The target is a Rieske domain-containing protein from Actinomycetes: MSDTEEGWCALTDASEVEEDDVVCVNLRGHAYAVFNIGGDYYVTDDCCTHQEASLSEGYVQDDTVECPRHQGVFHIPTGKAMGPPLTRPLRVHQARVDHGKVWVRVSE

The starting antibody Fv, numbered sequentially along its heavy (H:) and light (L:) chains, with target residues left unprefixed, is: VH: QVQLVQSGAEVKKPGASVKVSCKAFGYTFTHYYIHWVRQAPGQGLEWVGWIYFSSGDTNYAQKFQGRVTMTRDTSISTAYMELSRLRSDDTAVYYCARSSNARFRMSIWGQGTMVTVSS VL: DIQMTQSPSSVSASVGDRVTIACRASESISNYLNWYQQRPGKAPQLLIYAASKLRSGVPSRFSGSGSGTDFTLTINSLQPEDFATYYCQQSYSSTGTFGGGTKLEIK

All structures and binding outcomes here are computed predictions, not measurements.

## Round 1

H:N101 rests against E57, and H:R103 grazes Y59. Can a variant with N to R at position H:101 and R to S at H:103 out-bind the starting design? No, it is predicted to fall far short. No reliable pose emerges to show why.

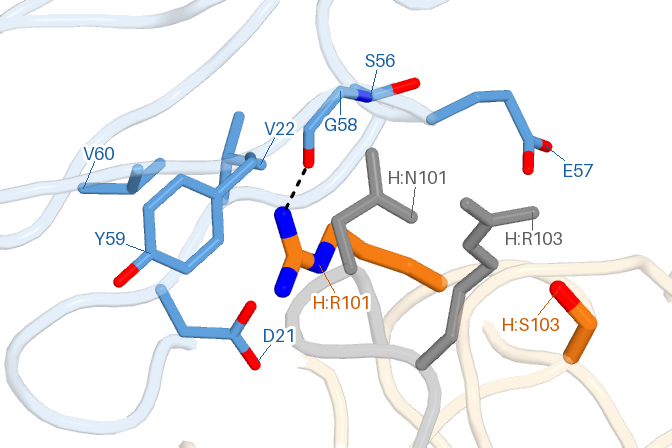
H:101 N to R and H:103 R to S near E57 and Y59, with old side chains gray, new ones orange and target residues blue. These views use one predicted model apiece and draw its polar contacts as dashes; the text goes by what most predictions agree on, which may be fewer bonds.

## Round 2

L:Y32 lies against Y59, while framework residue L:Y49 touches and hydrogen-bonds to D20. How should Y to V at position L:32 with Y to K at L:49 rank against the current lead, still the starting design? Below it in predicted binding. The pose is uncertain, but losing either aromatic contact could be responsible.

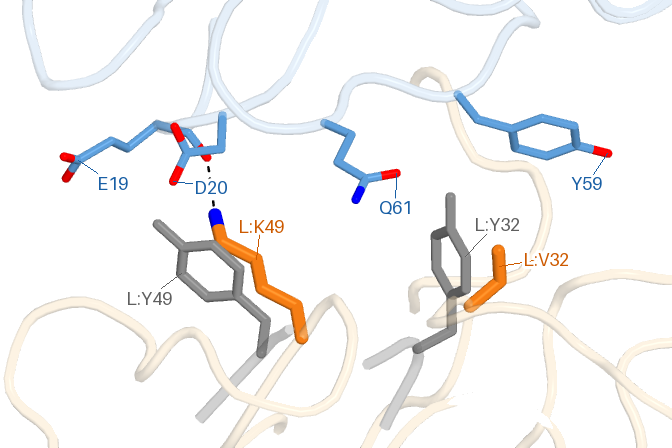
L:32 Y to V and L:49 Y to K, with Y59 and D20.

## Round 3

H:Y52 and H:N101 both contact E57. How do Y to H at position H:52 and N to F at H:101 alter recognition of the target? Modelled recognition worsens. There is no dependable structure, though phenylalanine may be a poor neighbour for a carboxylate.

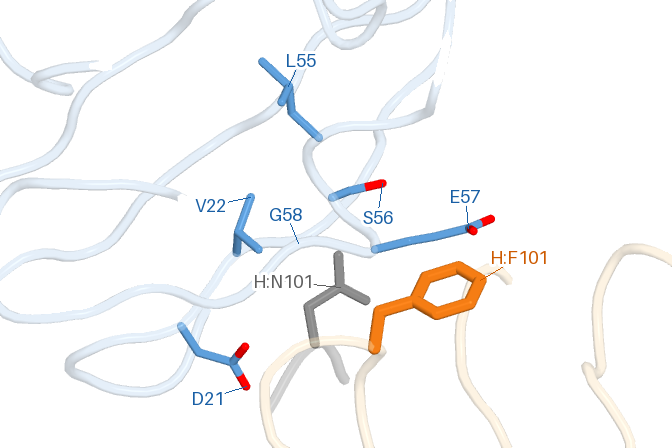
H:101 N to F near S56, E57 and G58.

## Round 4

H:F29 sits against T12 and V25, and H:R103 skims Y59. Are F to L at position H:29 and R to F at H:103 expected to increase affinity? No, a large decrease is expected. The binder cannot be placed reliably, leaving the cause open.

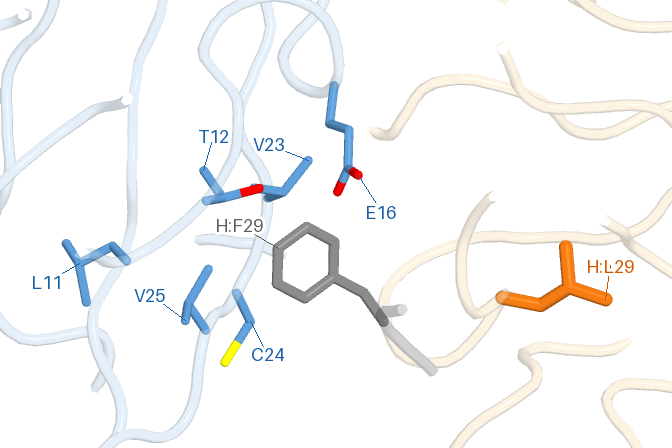
H:29 F to L near T12 and V25, overlaid on the earlier pose.

## Round 5

H:S107 hydrogen-bonds to E18, while L:Y92 has no lasting target contact. Can S to K at position H:107 with Y to K at L:92 out-bind the current lead? No, it falls far short in the prediction, with no settled pose. Lysine complements E18 in charge but may be too long for the serine's place.

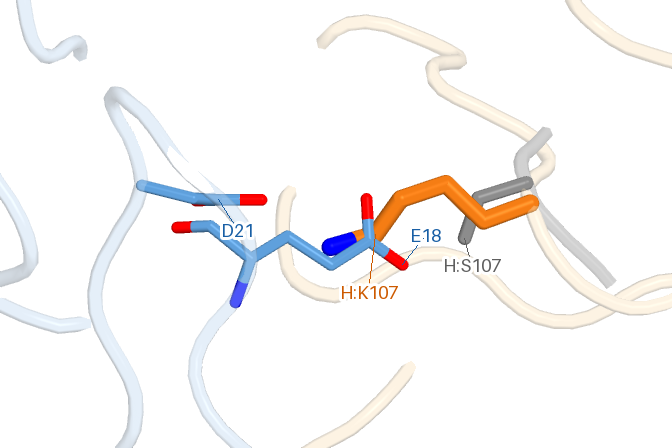
H:107 S to K near E18 and D21, overlaid on the earlier pose.

## Round 6

In CDR-H3, H:R98 has no consistent target partner and H:N101 meets E57. Where should R to P at position H:98 with N to L at H:101 rank? Far below the current lead in computed binding. The pose is unresolved; proline might distort the loop's base, and leucine lacks asparagine's polar amide.

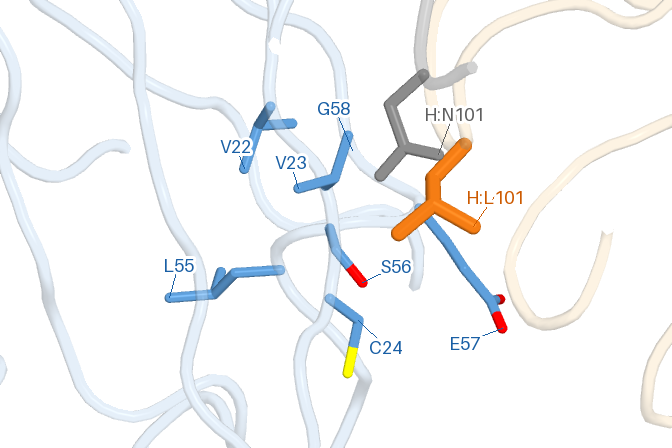
H:101 N to L near S56, E57 and G58, overlaid on the earlier pose.

## Round 7

H:R103 brushes Y59, and H:R105 hydrogen-bonds to the backbone of E19 and D20. How do R to K at position H:103 and R to G at H:105 alter recognition? It is predicted to worsen sharply. No trustworthy pose results, but glycine plausibly gives up those bonds and loosens CDR-H3.

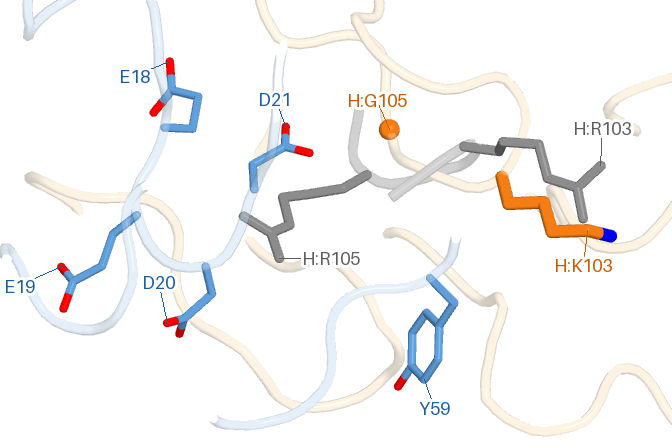
H:103 R to K and H:105 R to G, with E19, D20 and Y59.

## Round 8

H:H31, in CDR-H1, touches C24 and hydrogen-bonds to N26, while L:Y32 leans on Y59. Are H to L at position H:31 and Y to I at L:32 expected to raise affinity? Yes, an increase is expected, and this variant becomes the current lead.

H:L31 settles against E16 and V23, and L:I32 keeps the Y59 contact. H:T28 gains hydrogen bonds to E16, and H:Y32 bonds to that residue's backbone, while H:Y27 eases off E16 and H:F29 leaves V25. Leucine may suit the nonpolar V23 and help reseat the loop, though neither mutation is tested alone.

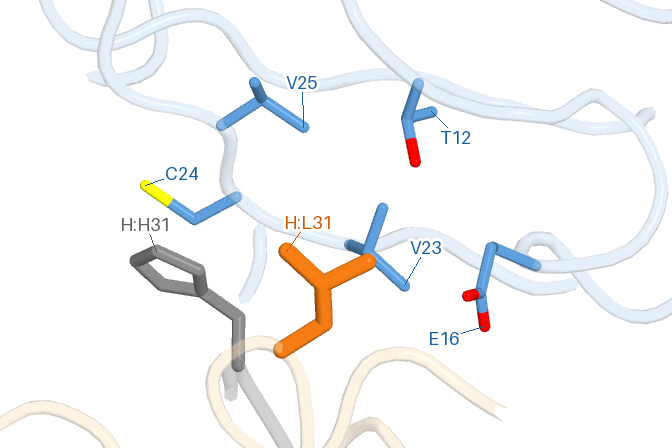
H:31 H to L near E16 and V23, with the old binder overlaid on the new pose.

## Round 9

H:F104 and L:I32 both press against Y59. Can F to H at position H:104 with I to Y at L:32 out-bind the current lead? No, it is predicted to tie, and the lead stays.

The histidine contacts D21, Y59 and V60, hydrogen-bonding to D21 and the backbone of G58 and V60. The tyrosine keeps Y59 and bonds to E66, and the L:N31 backbone bonds to Y59, but H:Y32 stops packing against E16. The contacts do not explain why the added bonds bring no net gain.

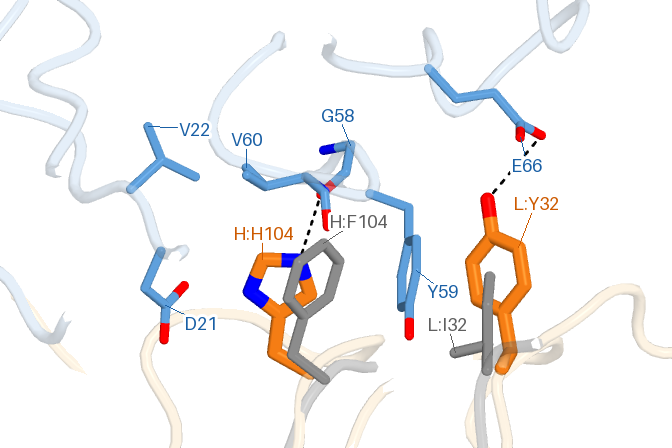
H:104 F to H and L:32 I to Y, with D21, Y59, V60 and E66.

## Round 10

H:Y27 now only grazes E16, and L:I32 contacts Y59. How should Y to L at position H:27 with I to V at L:32 be ranked? Far below the current lead in predicted binding. Without a reliable pose, one can only suggest that the tyrosine supports the shape of CDR-H1.

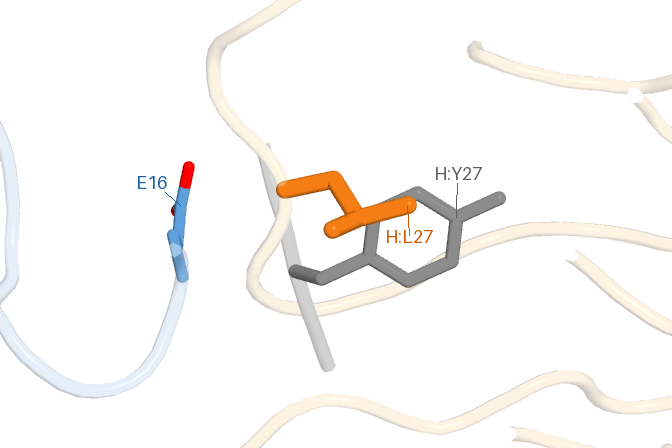
H:27 Y to L beside E16.

## Round 11

H:Y32 lies against E16 and hydrogen-bonds to its side chain and backbone, while L:S30 has no regular target contact. How do Y to P at position H:32 and S to R at L:30 affect recognition? It worsens in the model.

L:R30 forms a salt bridge with E66, but the proline has no hold on the target, the pose shifts, and H:L31 leaves E16 and V23. Disruption of CDR-H1 probably outweighs the new charge pair.

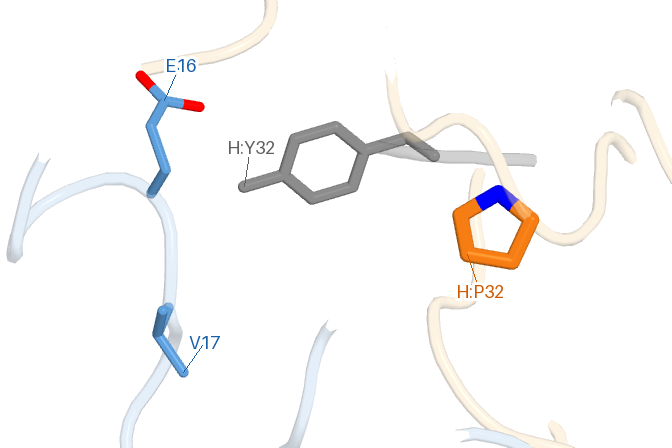
H:32 Y to P near E16 and V17.

## Round 12

H:T28 hydrogen-bonds to E16 through both backbone and side chain, and H:R98 now forms a salt bridge with E18. Should T to H at position H:28 and R to N at H:98 increase affinity? No, a steep drop is expected. The pose is unclear, but both mutations remove groups suited to these glutamates, a likely cost.

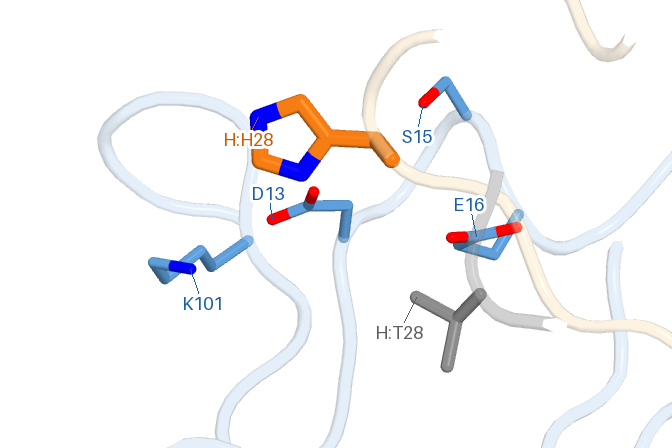
H:28 T to H near S15 and E16, overlaid on the earlier pose.

## Round 13

In CDR-L1, L:N31 hydrogen-bonds to Q61 and L:I32 touches Y59. Can N to Q at position L:31 with I to V at L:32 out-bind the current lead? No, the prediction is a tie, and neither is kept.

Both contacts survive, presumably because the chemistry changes little. Valine's acceptability here hints that the mutations at L:49 and H:27 drive the losses in rounds 2 and 10.

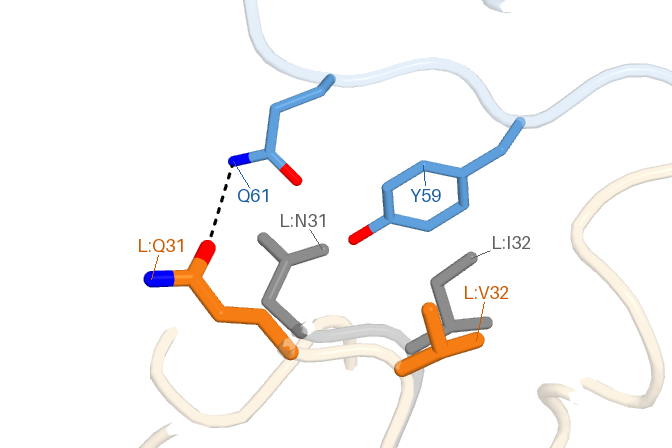
L:31 N to Q and L:32 I to V, with Q61 and Y59.

## Round 14

H:Y33 hydrogen-bonds to E57, while H:N101 rests on E57 and bonds to the backbone from S56 to G58. Where does Y to I at position H:33 with N to D at H:101 rank? Far below the current lead in modelled binding. No clear pose emerges, but neither new side chain donates hydrogen bonds, and aspartate may repel E57.

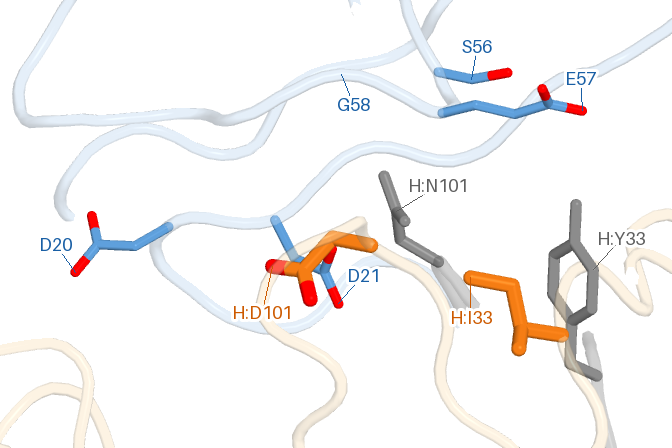
H:33 Y to I and H:101 N to D near S56, E57 and G58.

## Round 15

H:Y52, in CDR-H2, scarcely reaches C24, and H:F104 sits on Y59. How do Y to K at position H:52 and F to H at H:104 alter recognition? Predicted recognition improves greatly, and both enter the current lead.

H:K52 forms a salt bridge with E57. H:H104 nestles against D21, Y59 and V60, hydrogen-bonding to D21 and the V60 backbone. H:Y33 gains packing against E57, while H:Y32 loses its packing and side-chain bond with E16. Since the histidine also appears in round 9's tie, the lysine's charge may be decisive, though the accompanying L:32 mutation there clouds the comparison.

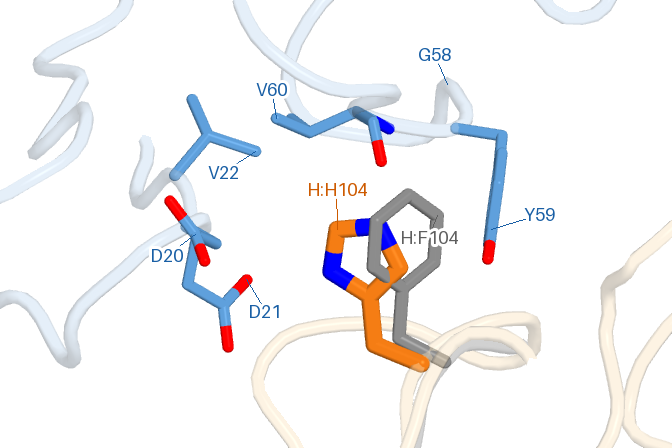
H:104 F to H among D21, Y59 and V60.

## Round 16

Neither H:F53 nor L:S30 steadily touches the target. Are F to A at position H:53 and S to R at L:30 expected to increase affinity? Yes, a gain is expected, and both are carried forward.

The alanine also lacks a stable contact, while L:R30 pairs with E66, as in round 11. That salt bridge probably helps now that CDR-H1 is intact, although an indirect benefit from alanine remains possible.

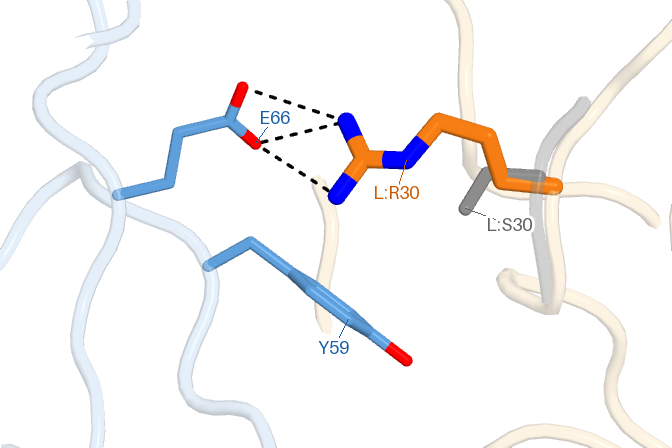
L:30 S to R near E66 and Y59.

## Round 17

H:S107 hydrogen-bonds to E18, and L:Y49 both touches and bonds to D20. Can S to G at position H:107 with Y to G at L:49 out-bind the current lead? No, it is predicted to fall far short.

Neither glycine holds the target. L:K53 switches its salt bridge from D62 to D20, and packing is lost between H:Y32 and V23 and between H:R105 and D21. H:H104 gains a bond to the G58 backbone, apparently too little to replace the missing hydroxyls and ring.

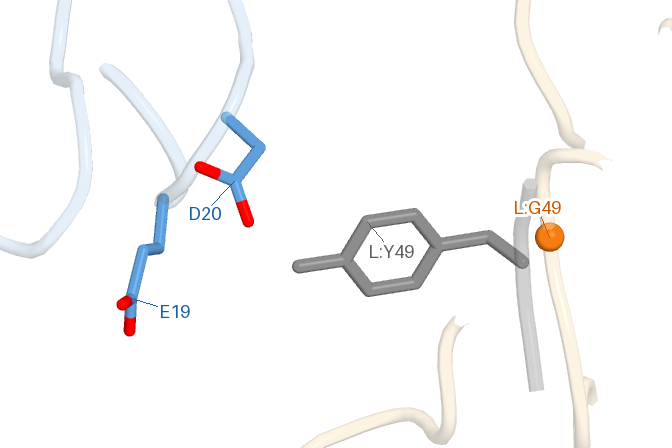
L:49 Y to G near E19 and D20.

## Which design ranks highest?

The round 16 variant does, with predicted binding far better than the start. It carries H:L31, H:K52, H:A53, H:H104, L:R30 and L:I32.

Its sequence is: VH: QVQLVQSGAEVKKPGASVKVSCKAFGYTFTLYYIHWVRQAPGQGLEWVGWIKASSGDTNYAQKFQGRVTMTRDTSISTAYMELSRLRSDDTAVYYCARSSNARHRMSIWGQGTMVTVSS VL: DIQMTQSPSSVSASVGDRVTIACRASESIRNILNWYQQRPGKAPQLLIYAASKLRSGVPSRFSGSGSGTDFTLTINSLQPEDFATYYCQQSYSSTGTFGGGTKLEIK

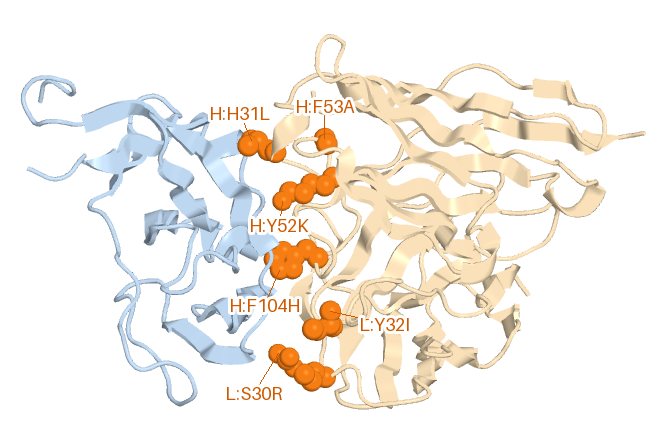
The final complex, with the target pale blue, the binder pale orange and side chains that differ from the start as orange spheres.

## What does this target want from a binder?

The predictions favor well-placed positive charges against this acidic surface: H:K52 for E57, H:R98 for E18, H:R105 for D21, L:K53 for D62, and L:R30 and H:R103 for E66. They also favor hydrogen-bond donors, with H:T28 and H:Y32 at E16, H:S107 at E18, L:Y49 at D20, H:S100 and H:H104 at D21, and H:Y33 and H:N101 around E57. Nonpolar packing comes from H:L31 on V23 and from position L:32 on Y59, where several side chains appear acceptable.

Because the mutations come in pairs, individual blame is tentative. Still, the predictions argue against replacing H:N101, H:R103 or the aromatic H:Y27 and H:F29, putting proline or glycine at contact positions, and fitting a long lysine where H:S107 sits.